The target is a DUF427 domain-containing protein from Alphaproteobacteria.

Target sequence: MSSHITITPIEGPVSIAAGKISLGESRNALEMREGGYPPVVYVPRGDIAMGKLKRTTRATTCPWKGQASYYSITTPDGVLDNAVWSYEEPKADVAQIAGHLAFYTDRVTVTRG

Starting minibinder sequence: GFNYSEDEKRRMARYVLRMKARRLGLPALPADASDEELHERLAELMREARERGETESELQSLANFFRRHIIPP

The predicted pose of the binder on its target:
Amino acid sequence: MSSHITITPIEGPVSIAAGKISLGESRNALEMREGGYPPVVYVPRGDIAMGKLKRTTRATTCPWKGQASYYSITTPDGVLDNAVWSYEEPKADVAQIAGHLAFYTDRVTVTRG
Amino acid sequence: GFNYSEDEKRRMARYVLRMKARRLGLPALPADASDEELHERLAELMREARERGETESELQSLANFFRRHIIPP
């Protein structure tokens, strides 16, 4: 199963926004492909405005990636609950995503280029 | 978390997977499938759907639904 996960660097900049609020920009983002799933962008937390995020009590466990923690996004228009996840201590096969955040793209805009 | 409609979410997810599997000619999901089996089965359905010409937007919507409510991201 872990062999179905590939992680590659994304060439160029990646911008993250919640509505009109910028959450950051990175030139060090990673793309994870997982079997037949659409790719997921993982962004180093150092490139994200972490002050706009609040860690929540939600946690889930993926047998291949480990335990995910979650963050809500605070915006002037309200809170986007659990719109961000992170594998804080990922399993060895996906260790590269340690210290990275990923986003539910129905709530958060992830733009390449 | 919020537990309202958790059984409804699982029932909807299994229904969606069954209908999509039937559309693609894939084997039915066992009634007692684990979350790991659901994750792997959905990945297979995504691959088959893409080969059959479903758009990445359609696949992303399905993945967002499952990753938010049913399977780990």
């Amino acid at each position: 199963m872990s062999s179905h996960i590939t992680i590659t660097p994304i060439e160029g900049p990646v911008s993250i926004a919640a509505g009109k609020i910028s959450l950051g920009e990175s030139r060090n983002a990673l793309e994870m492909r997982e079997g037949g799933y659409p790719p997921v962008v993982y962004v180093p937390r150092g490139d994200i405005a972490m002050g706009k995020l609040k860690r929540t009590t939600r946690a889930t466990t993926c047998p291949w990636k480990g335990q995910a923690s979650y963050y809500s996004i605070t915006t002037p228009d309200g809170v986007l609950d659990n719109a961000v996840w992170s594998y804080e201590e990922p399993k060895a096969d996906v260790a590269q995503i340690a210290g990275h955040l990923a986003f539910y793209t129905d709530r958060v805009t992830v733009t390449r280029g | 978390g919020f537990n309202y409609s958790e059984d409804e979410k699982r029932r909807m997810a299994r229904y969606v997977l069954r209908m999509k599997a039937r559309r693609l000619g894939l084997p039915a999901l066992p009634a007692d499938a684990s979350d790991e089996e659901l994750h792997e089965r959905l990945a297979e359905l995504m691959r088959e759907a893409r080969e059959r010409g479903e758009t990445e937007s359609e696949l992303q919507s399905l993945a967002n639904f499952f990753r938010r409510h049913i399977i780990p991201p």

Every structure and effect described here is a computed prediction, and none rests on a binding measurement.

## Mutant 1: Pro72

With alanine in place of the binder's Pro72, predicted affinity goes up. Alanine keeps proline's contacts with target Thr61 and Cys62 and adds Thr60, suggesting that a small residue fits this strand more closely. Binder His39 also shifts, leaving target Glu34 and Tyr37 for Cys62 and Pro63. This mutant becomes the parent sequence, on which further substitutions are made.

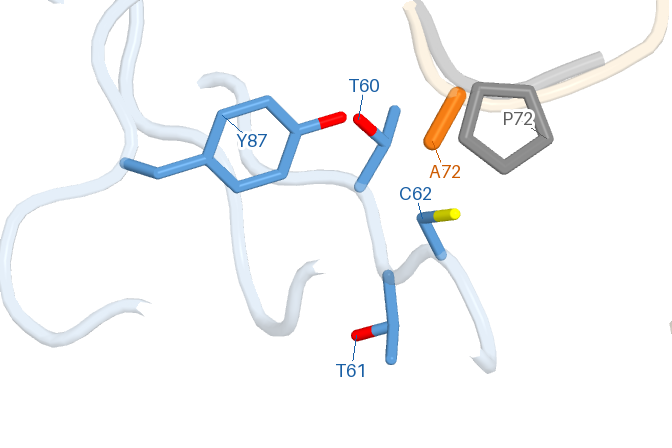
Alanine (orange) in place of binder Pro72 (gray), with target Thr60, Thr61 and Cys62 (blue). In every panel, a dashed line is a polar contact in that particular model; a bond that most other predictions lack is treated as absent in the text.

## Mutant 2: His39 and Arg67

The mutant with arginine in place of His39 and alanine in place of Arg67 is predicted to be strongly affinity-lowering. In the parent sequence, His39 rests against target Cys62, Pro63 and Trp64, while Arg67 engages target Glu34, Tyr37 and Tyr104. No reliable complex emerges, and the two effects cannot be separated.

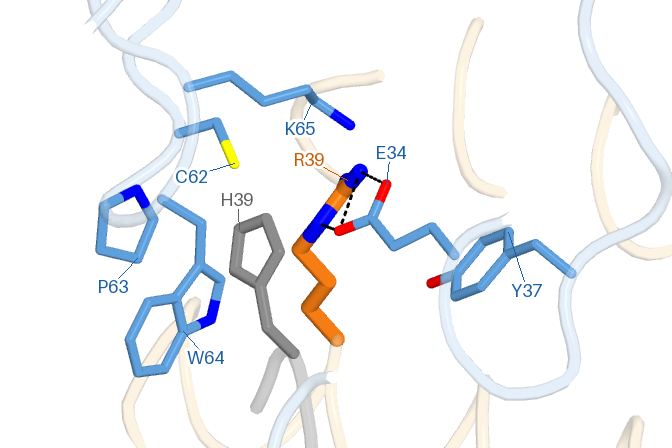
Arginine in place of binder His39, with target Glu34, Tyr37 and Trp64.

## Mutant 3: Leu59 and Asn64

Modelled binding deteriorates sharply with threonine in place of Leu59 and serine in place of Asn64. Position 59 only grazes the target either way. Serine, perhaps too short, loses asparagine's hydrogen bond to target Thr105, and the binder's second helix gives up contacts with target Cys62, Pro63 and Trp64.

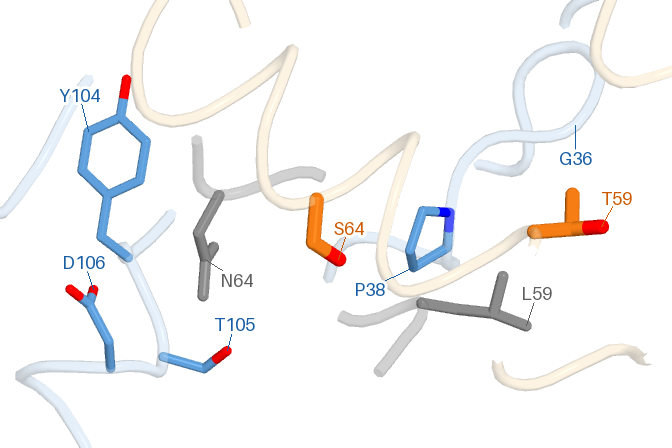
Threonine and serine in place of binder Leu59 and Asn64, with target Gly36, Pro38 and Thr105.

## Mutant 4: Gln60 and Arg67

Taken together, tryptophan in place of Gln60 and phenylalanine in place of Arg67 are predicted to disfavor binding strongly. Gln60 ordinarily touches target Pro38 and hydrogen-bonds to Thr105, and Arg67 pairs with target Glu34. Rigid rings may fit poorly where flexible polar chains lie, though their placement is uncertain.

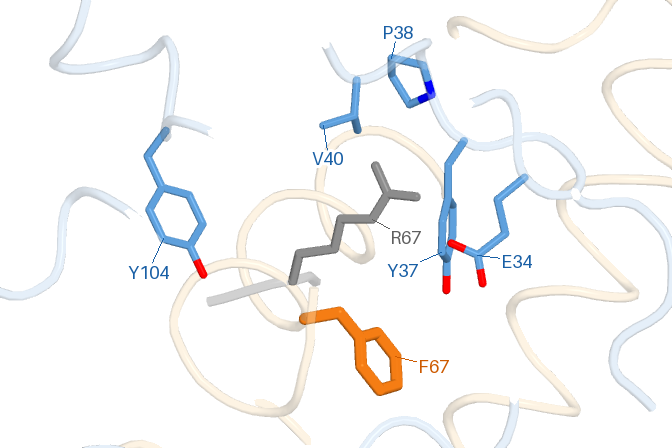
Phenylalanine in place of binder Arg67, with target Glu34, Tyr37 and Tyr104.

## Mutant 5: Asn64 and Arg68

With tyrosine in place of both Asn64 and Arg68, predicted affinity falls steeply. The substitutions remove the side chains that hydrogen-bond to target Thr105 and form a salt bridge with target Asp106. Without a dependable bound structure, neither tyrosine can be singled out.

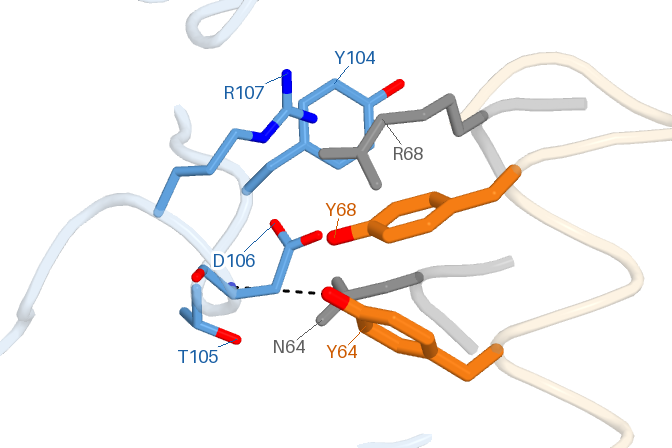
Tyrosines in place of binder Asn64 and Arg68, with target Tyr104, Thr105 and Asp106.

## Mutant 6: Glu40 and Leu42

The mutant with arginine in place of Glu40 and alanine in place of Leu42 is computed to be affinity-preserving. Position 40 lies against target Trp64 with either charge, and position 42 only brushes target Tyr37, which may explain the tolerance. Binder Asn64 loses its hydrogen bond without evident net cost. The parent sequence is retained.

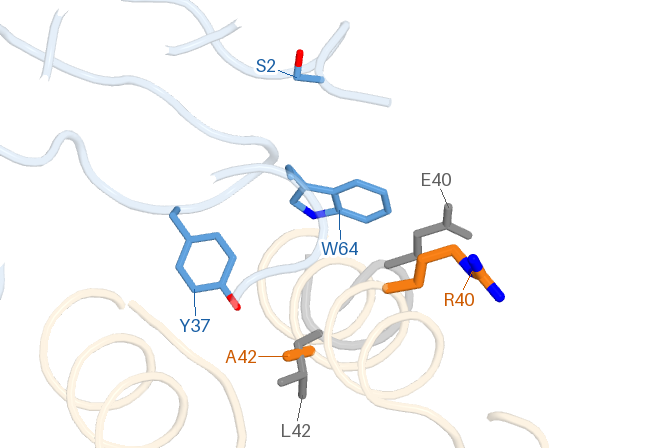
Arginine and alanine in place of binder Glu40 and Leu42, with target Tyr37 and Trp64.

## Mutant 7: His39 and Ala72

Predicted binding deteriorates with arginine in place of His39 and asparagine in place of Ala72. Arginine gains a salt bridge to target Glu34, but abandons histidine's packing around Trp64 and approaches the target's positive Lys65. Asparagine hydrogen-bonds to the backbone of target Thr61 but loses Cys62. The new polar bonds apparently fail to repay these costs.

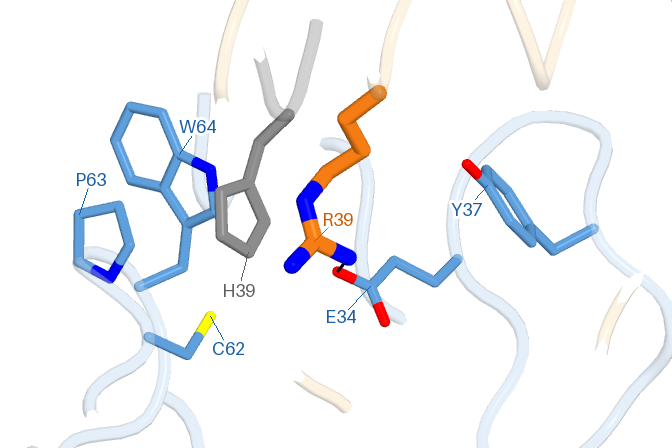
Arginine in place of binder His39, with target Glu34, Cys62 and Trp64.

## Mutant 8: His39 and Ala63

In combination, methionine in place of His39 and lysine in place of Ala63 are expected to disfavor binding heavily. Ala63 sits against target Tyr37 and Pro38, where a long, charged chain may lack room. Losing histidine's ring beside target Trp64 could also matter, but no trustworthy arrangement is available to decide.

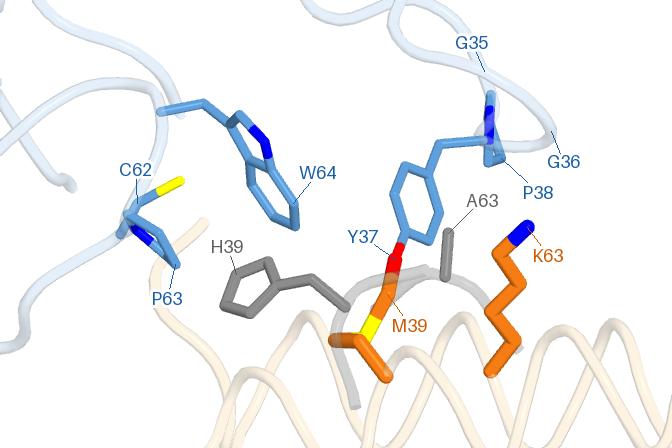
Methionine and lysine in place of binder His39 and Ala63, with target Tyr37, Pro38 and Trp64.

## Mutant 9: Arg68

With glycine in place of Arg68, computed affinity goes down. Arginine lies against target Tyr104, pairs with Asp106 and makes a backbone hydrogen bond with Arg58. Glycine scarcely reaches this surface, and its flexibility may also loosen the binder's third helix.

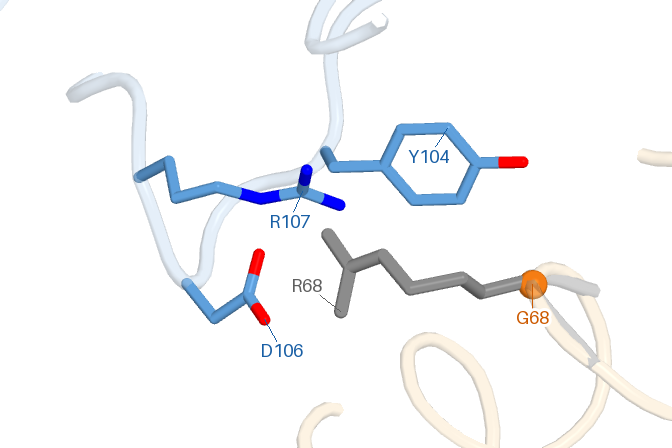
Glycine in place of binder Arg68, with target Tyr104, Asp106 and Arg107.

## Mutant 10: His39

The mutant with valine in place of His39 is predicted to be severely affinity-lowering, and its binding mode is unresolved. This substitution isolates the importance of position 39. Short, branched valine probably cannot reproduce histidine's fit against target Cys62, Pro63 and Trp64, and it is less suited to a helix.

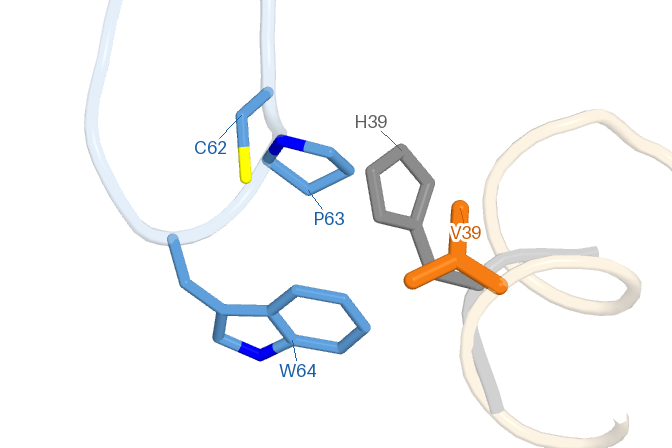
Valine in place of binder His39, overlaid on the parent pose, with target Cys62, Pro63 and Trp64.

## Mutant 11: Glu36 and Pro73

Modelled binding worsens greatly with isoleucine in place of Glu36 and serine in place of Pro73. Glu36 normally leans on target Pro63 and Trp64, while the terminal proline meets target Tyr70 and Trp85. Serine offers those rings less nonpolar surface, but the complex is too uncertain to apportion the loss.

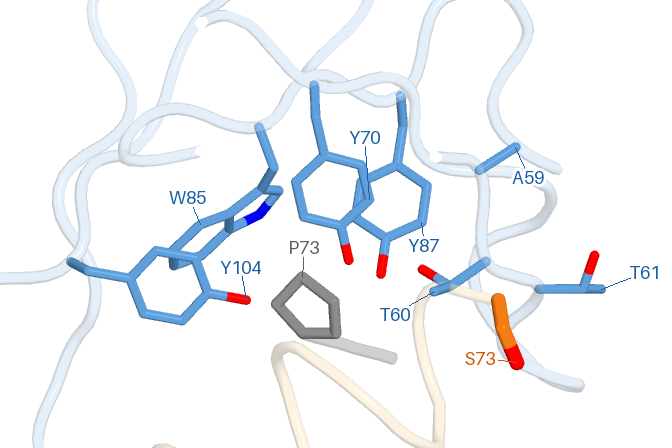
Serine in place of binder Pro73, overlaid on the parent pose, with target Tyr70 and Trp85.

## Mutant 12: His39 and Pro73

Together, methionine in place of His39 and valine in place of Pro73 are predicted to disfavor binding strongly, leaving no well-defined complex. Both replace rings that meet target aromatics, Trp64 for histidine and Tyr70 and Trp85 for proline. Hydrophobic character alone seems insufficient at one or both sites.

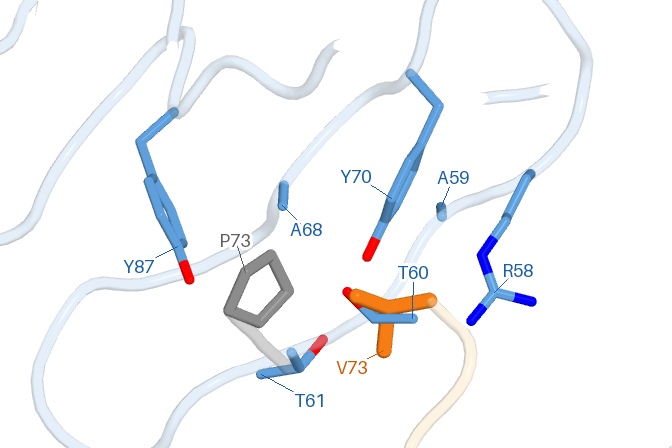
Valine in place of binder Pro73, overlaid on the parent pose, with target Tyr70 and Tyr87.

## Mutant 13: Arg67 and Arg68

With glutamine in place of Arg67 and tyrosine in place of Arg68, predicted affinity rises. Glutamine preserves the contact with target Tyr37 and the backbone hydrogen bond with Tyr104, while removing a positive charge near target Lys65. Tyrosine spreads across target Arg58, Asn82 and Tyr104.

Broader packing and reduced repulsion plausibly outweigh the lost salt bridges to target Glu34 and Asp106, although neither substitution can take sole credit. Tyrosine at 68 is evidently acceptable here, so mutant 5 may owe its decline to position 64 or to that particular pairing. Mutant 13 becomes the parent sequence.

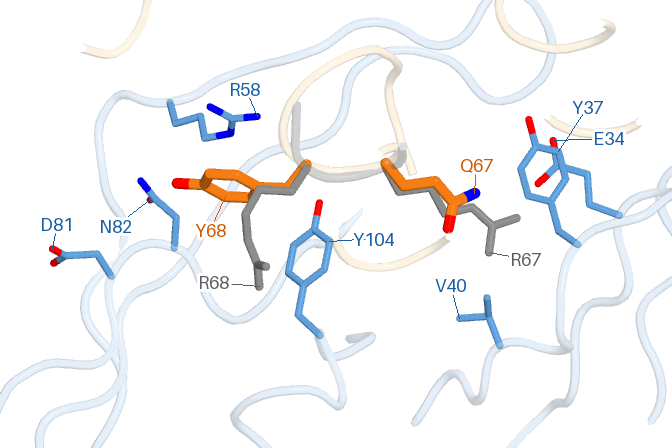
Glutamine and tyrosine in place of binder Arg67 and Arg68, with target Tyr37, Arg58, Asn82 and Tyr104.

## Mutant 14: Met46 and Ala72

The mutant with arginine in place of Met46 and valine in place of Ala72 is computed to be strongly affinity-lowering. Met46 covers target Gly36 and Tyr37, and Ala72 fits against target Thr60 through Cys62. Charge at the first site or branching at the second may interfere, but no credible structure shows which.

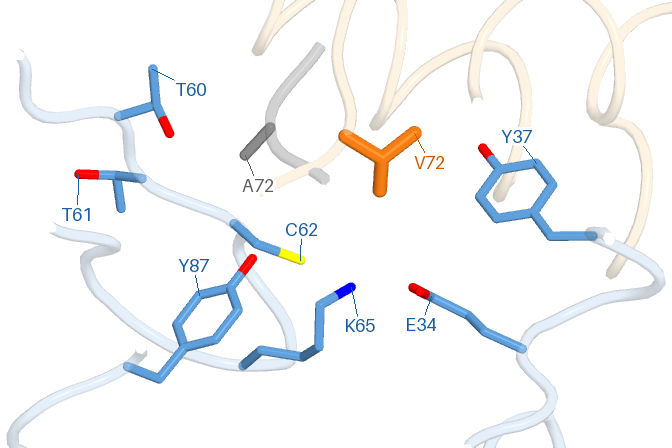
Valine in place of binder Ala72, with target Thr60, Thr61 and Cys62.

## Mutant 15: Ala43

Predicted binding deteriorates sharply with valine in place of Ala43. Alanine nestles against target Tyr37 and shares a backbone hydrogen bond with it. The mutant cannot be placed reliably, possibly because valine's extra methyl groups prevent so close an approach.

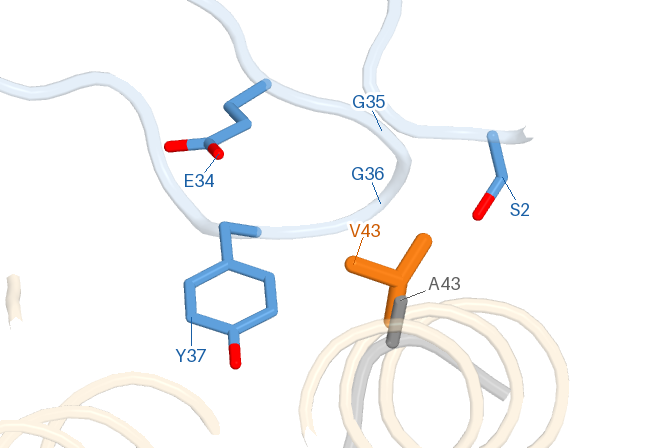
Valine in place of binder Ala43, with target Gly35, Gly36 and Tyr37.

## Mutant 16: Glu6 and Arg50

Jointly, arginine in place of Glu6 and methionine in place of Arg50 are expected to disfavor binding greatly. Methionine cannot supply arginine's hydrogen bond to the backbone of target Gly36. Glu6 only skirts target Arg58, though reversing its charge could introduce repulsion. Both explanations are tentative, since the bound geometry is unsettled.

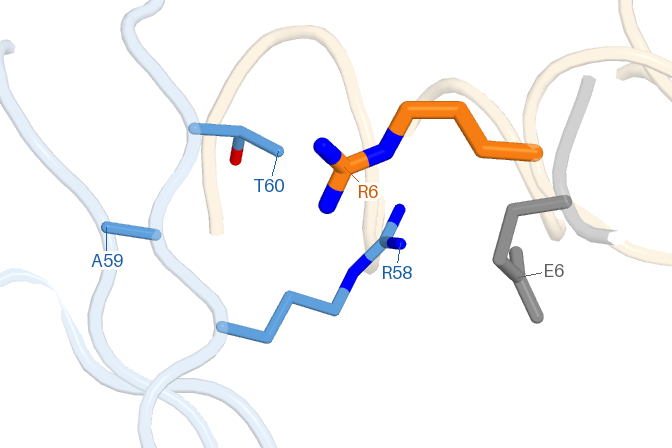
Arginine in place of binder Glu6, overlaid on the parent pose, with target Arg58, Ala59 and Thr60.

## Mutant 17: Glu48 and Ile70

With alanine in place of Glu48 and leucine in place of Ile70, modelled affinity goes up. Neither position touches the target consistently before or after, so contacts do not explain the gain. Both new residues favor helices and might steady the binder's fold. Both are kept.

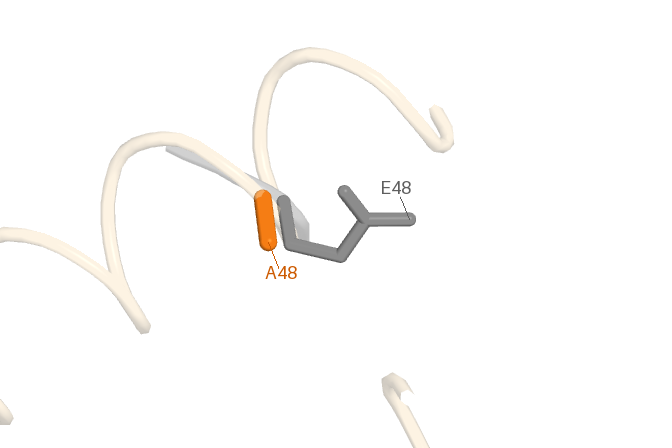
Alanine in place of binder Glu48, with no target residue near enough to show.

## What the target asks of a binder

Mutant 17 is the best design overall and is predicted to bind far better than the starting sequence. It carries Ala48, Gln67, Tyr68, Leu70 and Ala72.

Final sequence: GFNYSEDEKRRMARYVLRMKARRLGLPALPADASDEELHERLAELMRAARERGETESELQSLANFFQYHLIAP

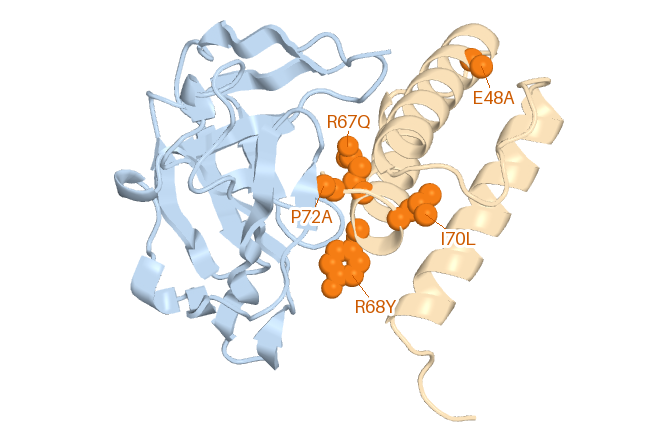
The final complex, with the target pale blue, the binder pale orange and the substituted side chains as orange spheres.

The predictions favor a close fit around the target's Gly36–Pro38 loop, supplied by small Ala43 and Ala63, nonpolar Met46 and hydrogen-bonding Arg50. They also favor histidine at binder position 39 beside target Trp64, asparagine at 64 facing target Thr105, and neutral glutamine at 67 combined with tyrosine at 68 near target Tyr104. In the binder's tail, alanine at 72 suits the target's Thr60–Cys62 strand, and proline at 73 meets target Trp85. Single substitutions support the importance of positions 39, 43, 68 and 72, while the other preferences are inferred from paired changes and contacts.

The predictions argue against replacing His39, enlarging Ala43 to valine or stripping the side chain from position 68, and less directly against bulky replacements at 60, 63 and 64. On this surface, they appear to reward snug packing more than added salt bridges.